Client: The target is a DUF433 domain-containing protein from the FCB group.

Target sequence: MNATCDHIQFDEQGIPFIAGTKIKVVEIIVEYLAYAWSPEEIHFQHPNLSLGQIHTALAYYWDNQEKMDAEIKNRIEKIDKLNNKHSNLKLNKKFSFEKTS

Starting nanobody, numbered sequentially: QVQLQESGGGLVQPGGSLRLSCAASGRTSGSLFYSWFRQAPGKEREFVATAFRSGGRAFYADSVQGRFTVSRDNAKNTVYLQMNSLKPEDTAVYYCAIGILESDGEYTQYWGQGTQVTVSS

Backbone model:
Amino acid sequence: MNATCDHIQFDEQGIPFIAGTKIKVVEIIVEYLAYAWSPEEIHFQHPNLSLGQIHTALAYYWDNQEKMDAEIKNRIEKIDKLNNKHSNLKLNKKFSFEKTS
Amino acid sequence: QVQLQESGGGLVQPGGSLRLSCAASGRTSGSLFYSWFRQAPGKEREFVATAFRSGGRAFYADSVQGRFTVSRDNAKNTVYLQMNSLKPEDTAVYYCAIGILESDGEYTQYWGQGTQVTVSS
Repeated sequence: MNATCDHIQFDEQGIPFIAGTKIKVVEIIVEYLAYAWSPEEIHFQHPNLSLGQIHTALAYYWDNQEKMDAEIKNRIEKIDKLNNKHSNLKLNKKFSFEKTS
Repeated sequence: QVQLQESGGGLVQPGGSLRLSCAASGRTSGSLFYSWFRQAPGKEREFVATAFRSGGRAFYADSVQGRFTVSRDNAKNTVYLQMNSLKPEDTAVYYCAIGILESDGEYTQYWGQGTQVTVSS
């Protein structure tokens, strides 16, 4: 019997997150896509994550790329709803890739 | 802290092409992605396209997929939207936006002032 490394779990809405943390896979992937970080650089930026967890998140992304890309796109499309102001004013508006209401 | 300047809008006939530019200045470290949105008169603002800082991925609204291409030039801190096969329904004010990861781990989106694109015969 081979041991199975399961670093990805799903919340009640079916959103993948890194087991043992509150970090959504999408949060790591957005940074990965933005910065083209190696797994080692991701680990440096997130020292609470193991390289195993990071590699599993990246593998999950590529194995589920169409679904993950659609989720990322949907979150970007909805940023405008979370930020009702349309200017570069100093009134900062925050958004999250996890929807809360 | 971050300023965005769109340019390249104008009047074009159906089937024509335009290339929009968005130059970013100020504190752009921590940028994650650049997005284009558009707003036609009397309608809500809608997503058009996103390019990530690394340039490896781009996302498009279904209505523009295959006709628009987003790209960027890191040396000029500029993102582009190449719009081909333009249709009258593409008429809108086009806005550039930049998503930035702040030092507190939260995301902030900054907006440009917009450039008008009009597609009519």

Consultant: All structures and binding outcomes here are computed predictions, and none has been measured.

Client: The first variant makes G30L, F33E, R53Q and Y107Q. On the target, Gly30 hydrogen-bonds to Tyr35, Arg53 meets Ala34 and Tyr35, and Phe33 and Tyr107 share Phe95 and Phe97. What happens?

Consultant: Predicted binding is much weaker, with no reliable placement of the nanobody. Trading aromatic rings for polar groups may spoil a hydrophobic patch, though no change is isolated.

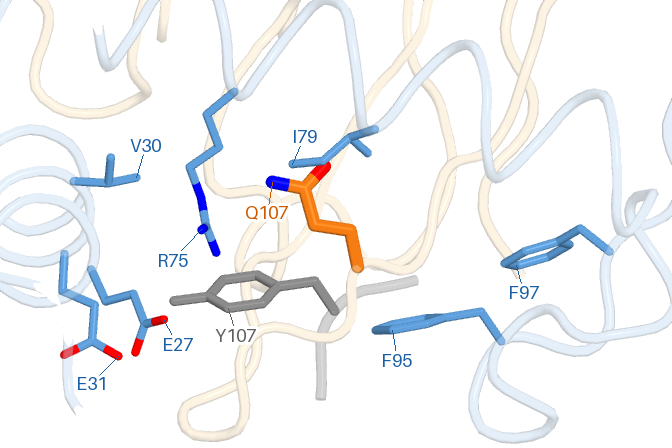
Y107Q near target Ile79, Phe95 and Phe97, with the old side chain gray, the new one orange and target residues blue. Throughout, dashed lines are the polar contacts of just the one model drawn; the description keeps to bonds found in a majority of the models.

Client: What about G30E, S54A, R57E and Y110L? Gly30 bonds to target Tyr35, Ser54 to the backbone of Leu33 and Ala34, Arg57 pairs with Asp69, and Tyr110 grazes Asn92.

Consultant: Predicted affinity is lower. Ala54 loses the bond to Leu33, and Glu57 loses the salt bridge. An acid near Asp69 plausibly contributes.

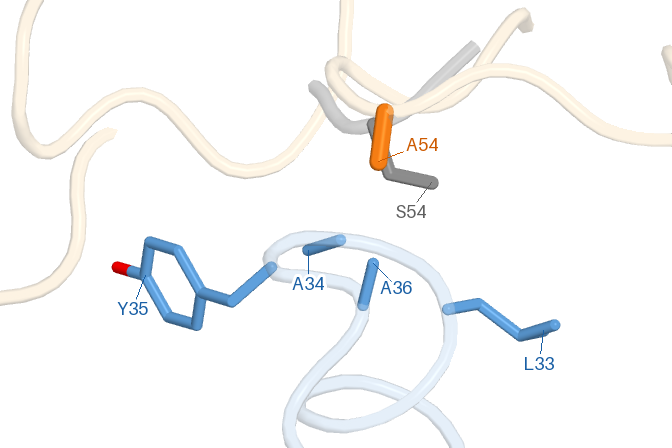
S54A beside target Leu33, Ala34, Tyr35 and Ala36.

Client: And Y107F alone? This CDR3 tyrosine lies against target Phe95 and Phe97.

Consultant: Predicted binding is about the same, so the starting design stays. The nanobody shifts and Phe107 meets target Val30, Arg75 and Ile76, perhaps exchanging one contact surface for a comparable one.

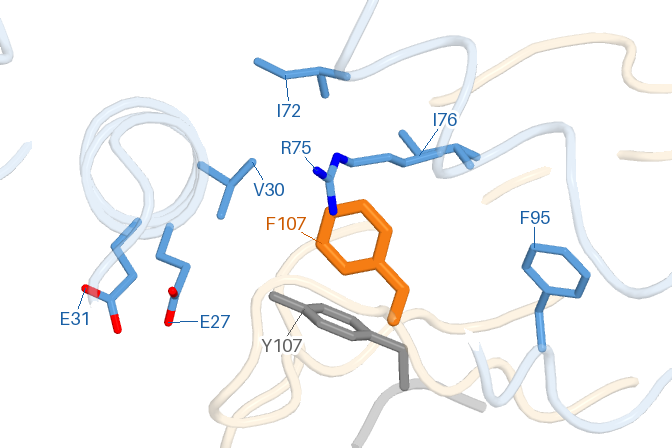
Y107F with target Val30, Arg75 and Ile76.

Client: What does S31D do in CDR1, where serine only brushes target Tyr35?

Consultant: It gives a better predicted binder and is carried forward. Asp31 hydrogen-bonds to Tyr35 through backbone, and binder Phe33 gains target Val30 while losing Phe95. The loop may sit better, but other contacts also disappear, so the cause is uncertain.

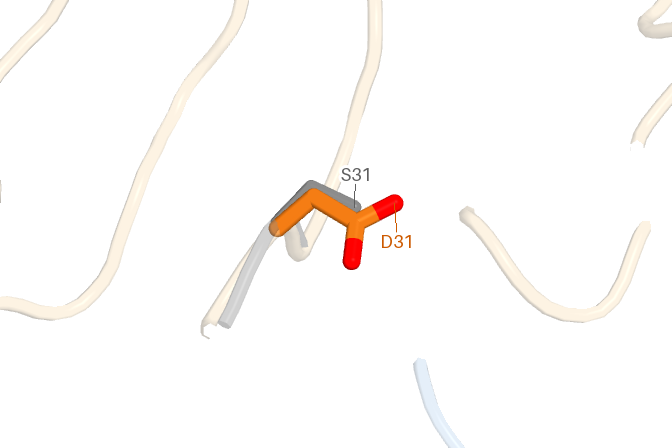
S31D, with the old binder laid onto the new pose and no target residue close enough to draw.

Client: Next is R57K in CDR2. Arginine touches target Leu33, hydrogen-bonds to Tyr61 and forms a salt bridge with Asp69.

Consultant: Predicted affinity is higher, making this the best design so far. Lysine gives up Tyr61 but keeps Leu33 and the salt bridge, nestling against Asp69, while binder Phe59 gains target Ile76. A slimmer positive side chain seems to fit better.

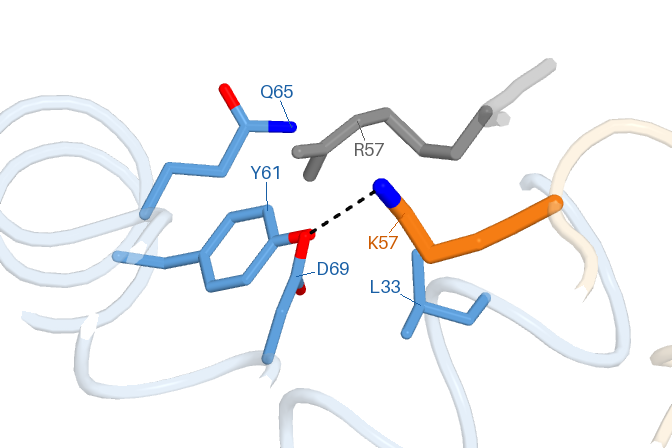
R57K among target Leu33, Tyr61, Gln65 and Asp69.

Client: How does F52L fare? This CDR2 ring rests against target Leu33 and Ala34.

Consultant: It is a poorer predicted binder. Leucine keeps only Leu33, and binder Phe33 loses target Val30. The broad ring probably fills space that leucine cannot.

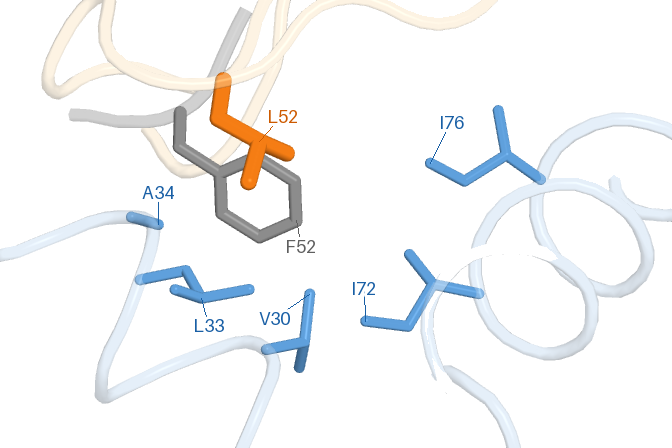
F52L near target Val30, Leu33, Ala34 and Ile76.

Client: And L32Y, where the CDR1 leucine contacts target Val30, Glu31, Ala34 and Tyr35?

Consultant: Predicted binding is far weaker. Tyrosine reaches the same residues, but the nanobody moves, and its Phe33 and Phe47 lose target Val30 and Lys73 respectively. The ring is probably too bulky for this spot on the helix.

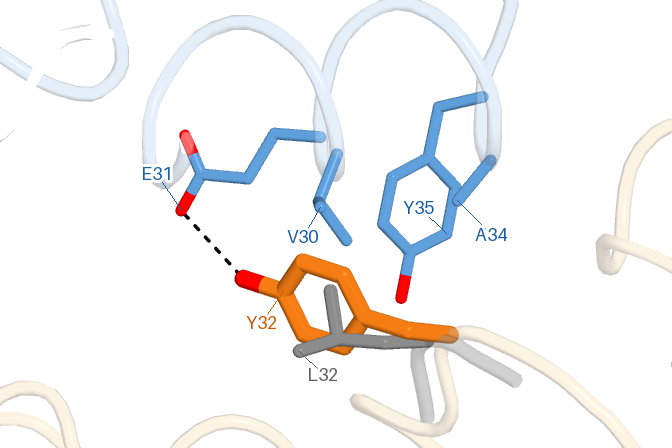
L32Y against target Val30, Glu31, Ala34 and Tyr35.

Client: Consider G30N, G99N, E106S and Q109D. Gly30 and Glu106 skim target Tyr35 and Lys94, Gly99 has no lasting partner, and Gln109 contacts Ile79, Lys93 and Phe95.

Consultant: Predicted affinity is essentially unchanged, and the changes are dropped. In a shifted pose, Asn30 gains a backbone bond to Tyr35, while Asp109 retains only Ile79. Gains and losses may cancel.

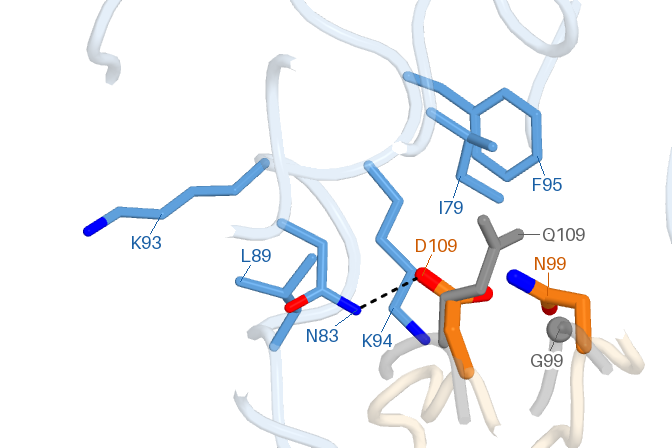
Q109D and G99N near target Ile79, Lys93 and Phe95.

Client: What of F33K, G99D, Y107R and Y110F? Phe33 touches target Val30, Ile76 and Ile79 and shares Phe95 and Phe97 with Tyr107. Gly99 has no partner, and Tyr110 meets Asn92.

Consultant: This is a much poorer predicted binder, with no dependable pose. Putting charges into a largely nonpolar contact is the likely problem.

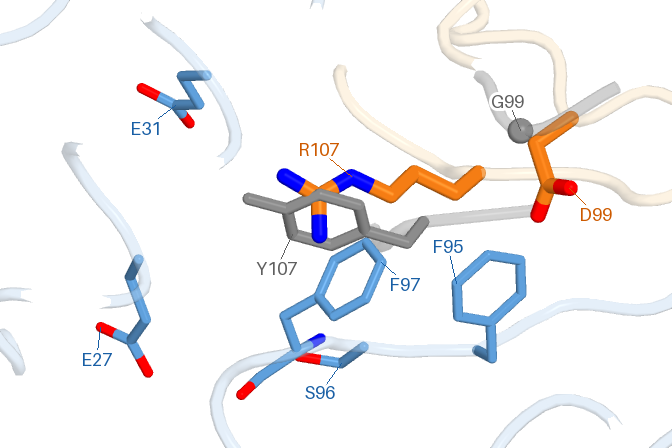
Y107R and G99D with target Glu27, Glu31, Phe95 and Phe97.

Client: Then G30Q, F33G, F52S and F59M? Gly30 grazes target Tyr35, Phe33 sits in that nonpolar patch, Phe52 covers Leu33 and Ala34, and Phe59 spans Asp69, Ile72, Lys73 and Ile76.

Consultant: Predicted affinity is far lower, and the complex cannot be modelled with confidence. Removing these rings together presumably strips away too much hydrophobic surface.

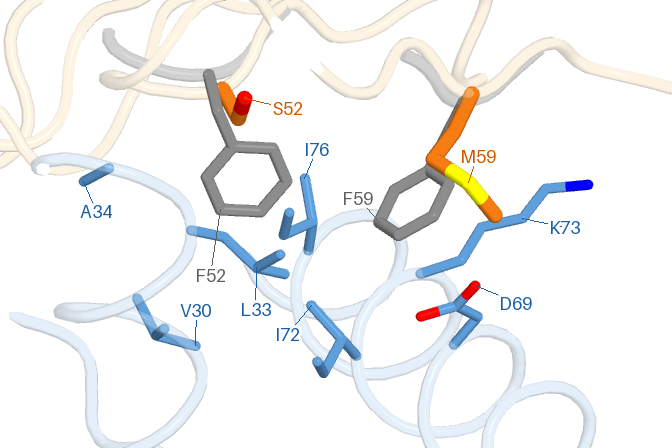
F59M and F52S, laid onto the earlier design's pose, near target Leu33, Ala34, Ile72 and Ile76.

Client: How about G30N, G56N, G99L and Q109T? Gly30 skims target Tyr35, the other glycines lack steady partners, and Gln109 meets Ile79, Lys93 and Phe95.

Consultant: Predicted binding is stronger, and all four join the best design so far. Asn30 bonds to Tyr35 through backbone, Leu99 reaches Phe95, Thr109 keeps Ile79, and Asn56 stays free. As the pose moves, binder Phe37 and Phe52 gain target Ile79 and Ile76 respectively. Added hydrophobic contact may explain it, but no single change can take credit.

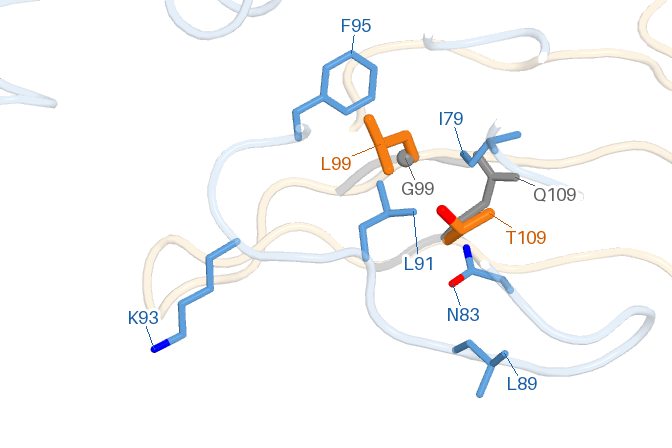
Q109T and G99L near target Ile79, Leu91 and Phe95.

Client: Next come F33S, T50D, S54D and Y110K. Phe33 touches target Ile76 and Phe95, Thr50 also meets Ile76, Ser54 bonds to Leu33 and Ala34, and Tyr110 contacts Asn88.

Consultant: The variant is a far poorer predicted binder. The pose shifts, Ser33 and Lys110 disengage, and Asp54 loses the Leu33 bond. Asp50 places a charge against nonpolar Ile76, which probably adds to the cost.

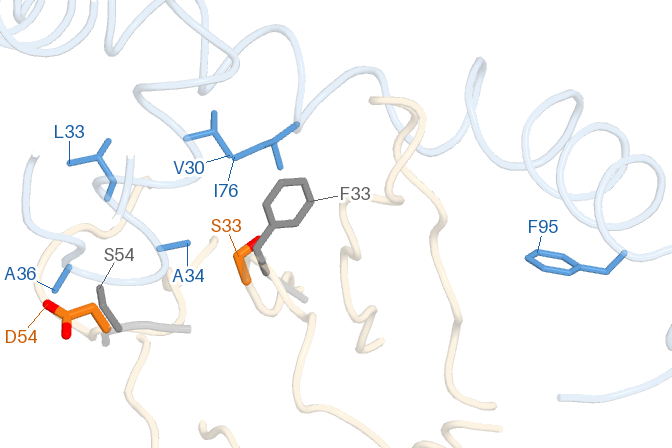
S54D and F33S with target Leu33, Ala34, Ile76 and Phe95.

Client: What about T109V, where the CDR3 threonine touches target Ile79?

Consultant: Predicted affinity holds level, so threonine stays. Valine keeps Ile79 and adds Leu91 and a backbone bond to Leu89, while binder Tyr107 loses target Lys94. The threonine hydroxyl appears dispensable.

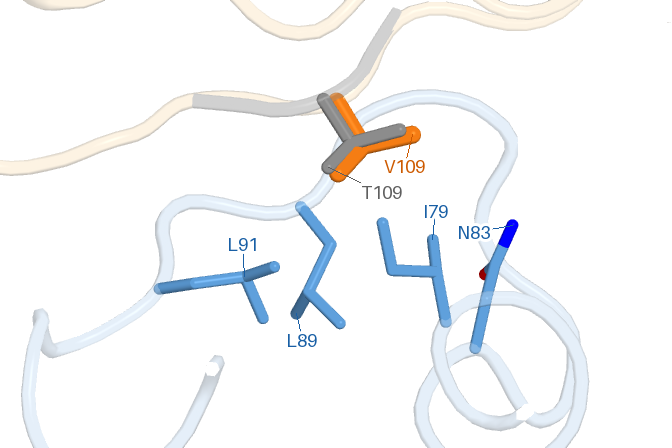
T109V beside target Ile79, Leu89 and Leu91.

Client: And L32I, S54G, L99I and Y107F? Leu32 contacts target Val30, Glu31, Ala34 and Tyr35, Ser54 bonds to Leu33 and Ala34, Leu99 meets Phe95, and Tyr107 engages Glu31, Leu91, Lys94 and Phe95.

Consultant: Predicted binding is weaker. Ile32 loses Val30 and Glu31, Gly54 bonds only through its backbone, Ile99 moves to Ile79, and Phe107 cannot bond to Glu31. Y107F was neutral in an earlier design, so the other changes may matter more.

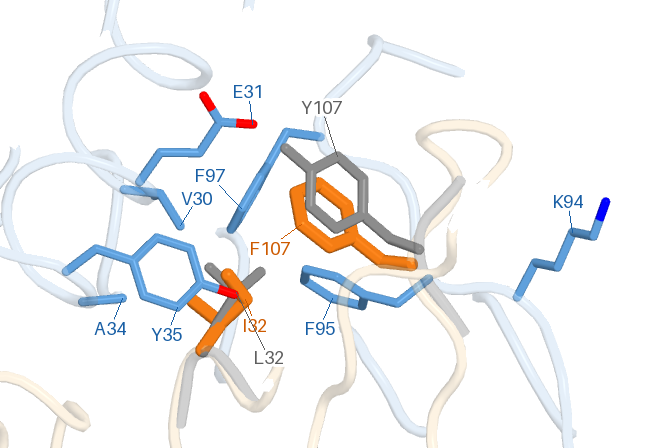
Y107F and L32I with target Val30, Glu31, Tyr35 and Phe95.

Client: Does T109S matter, given threonine's contact with target Ile79?

Consultant: Predicted binding is comparable, and the change is not kept. Serine leaves Ile79 and only grazes Asn92, Lys93 and Phe95, suggesting that this position contributes little.

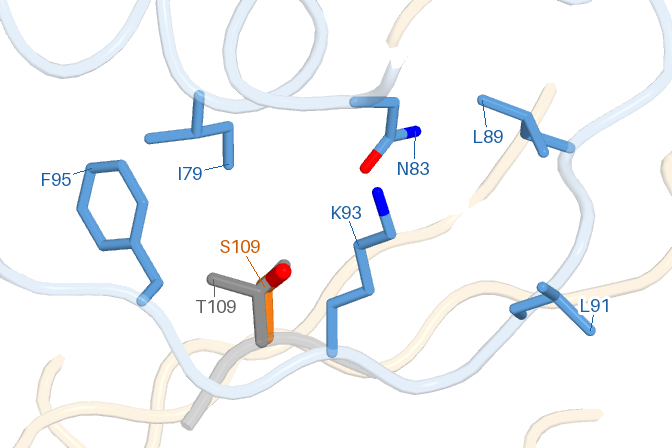
T109S near target Ile79, Lys93 and Phe95.

Client: What about S54T alone? The CDR2 serine hydrogen-bonds to the backbone of target Leu33 and Ala34.

Consultant: Predicted affinity is lower. Threonine preserves both bonds and adds contact with Ala34, Tyr35 and Ala36, so lost bonds do not explain it. The extra methyl may crowd a tight site.

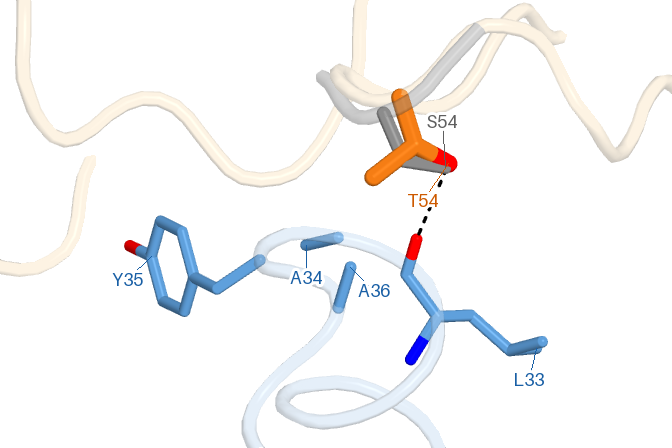
S54T against target Leu33, Ala34, Tyr35 and Ala36.

Client: Now S54E, F59Y, L99F and E106Y? Ser54 holds those backbone bonds, Phe59 lies along the target helix from Asp69 to Ile76, Leu99 touches Phe95, and Glu106 pairs with Lys93.

Consultant: It is a poorer predicted binder. Tyr59 adds a hydrogen bond to Asp69 and Phe99 keeps Phe95, but Glu54 loses the Leu33 bond and Tyr106 forfeits the salt bridge. Those losses may outweigh the gain.

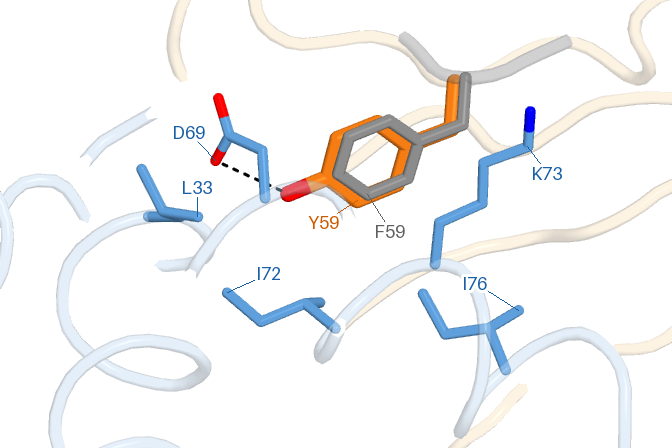
F59Y along target Asp69, Ile72, Lys73 and Ile76.

Client: And L101K in CDR3, where leucine just brushes target Tyr35?

Consultant: Predicted binding is about equal, so leucine remains. Lysine forms a salt bridge with target Glu31, but such a pair may barely repay the cost of shedding water.

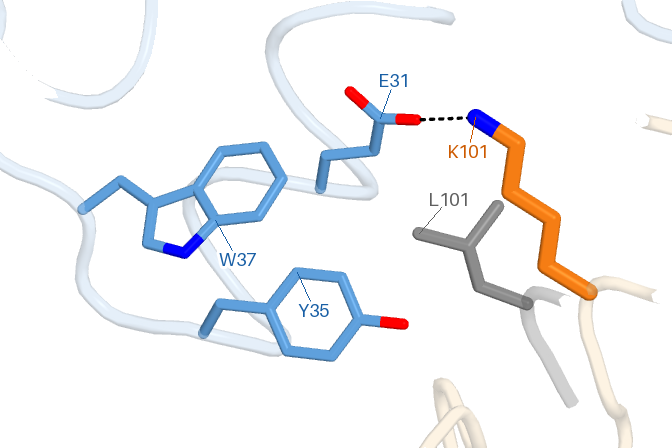
L101K near target Glu31, Tyr35 and Trp37.

Client: What happens with D31S, S54N, K57R and T109Q? Asp31 now only grazes target Tyr35, Ser54 bonds to Leu33 and Ala34, Lys57 meets Leu33 and Asp69, and Thr109 touches Ile79.

Consultant: Predicted binding is much weaker. Asn54 keeps the backbone bonds, but Arg57 bonds to Tyr61 and lacks the Asp69 salt bridge, and binder Phe37 loses Ile79. Undoing the earlier gains at 31 and 57 while enlarging 54 plausibly accounts for it.

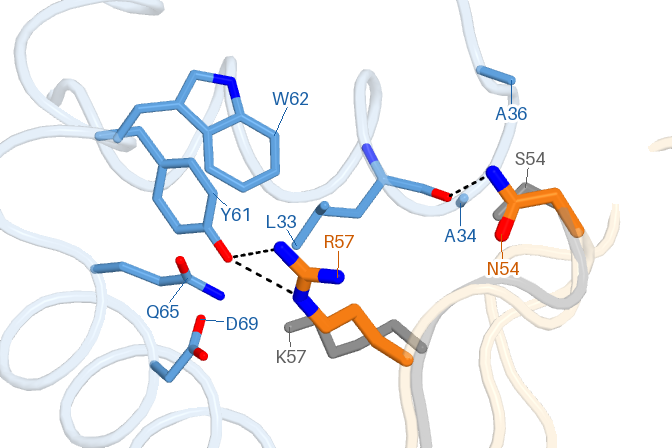
K57R and S54N with target Leu33, Ala34, Tyr61 and Asp69.

Client: Which design is best overall?

Consultant: The one carrying G30N, S31D, G56N, R57K, G99L and Q109T. It is a far better predicted binder than the start, with a confidently modelled interface.

Final sequence: QVQLQESGGGLVQPGGSLRLSCAASGRTSNDLFYSWFRQAPGKEREFVATAFRSGNKAFYADSVQGRFTVSRDNAKNTVYLQMNSLKPEDTAVYYCAILILESDGEYTTYWGQGTQVTVSS

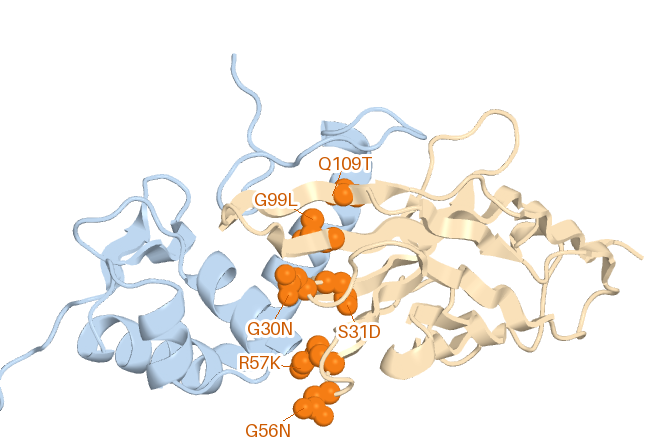
The whole final complex, with the target pale blue, the binder pale orange and side chains that differ from the start as orange spheres.

Client: So what does this target want from a binder?

Consultant: The predictions favor close-fitting hydrophobic side chains over target Val30, Leu33, Ala34, Ile76, Ile79 and Phe95. Single changes support leucine at binder position 32 and phenylalanine at 52. Phe33, Phe59, Leu99 and an aromatic at 107 also appear useful, though that evidence comes from combined changes. Framework Phe37, Phe47 and Trp111 extend the contact along the target helix.

Among polar residues, the predictions favor serine at 54 against the target backbone, lysine at 57 facing Asp69, and aspartate at 31, whose role is less clear. Positions 101 and 109 tolerate the single changes tried. The predictions argue against a bulky ring at 32, replacing Ser54, and putting charged or tiny residues in place of the central aromatics. An added contact or salt bridge does not by itself mean stronger predicted binding.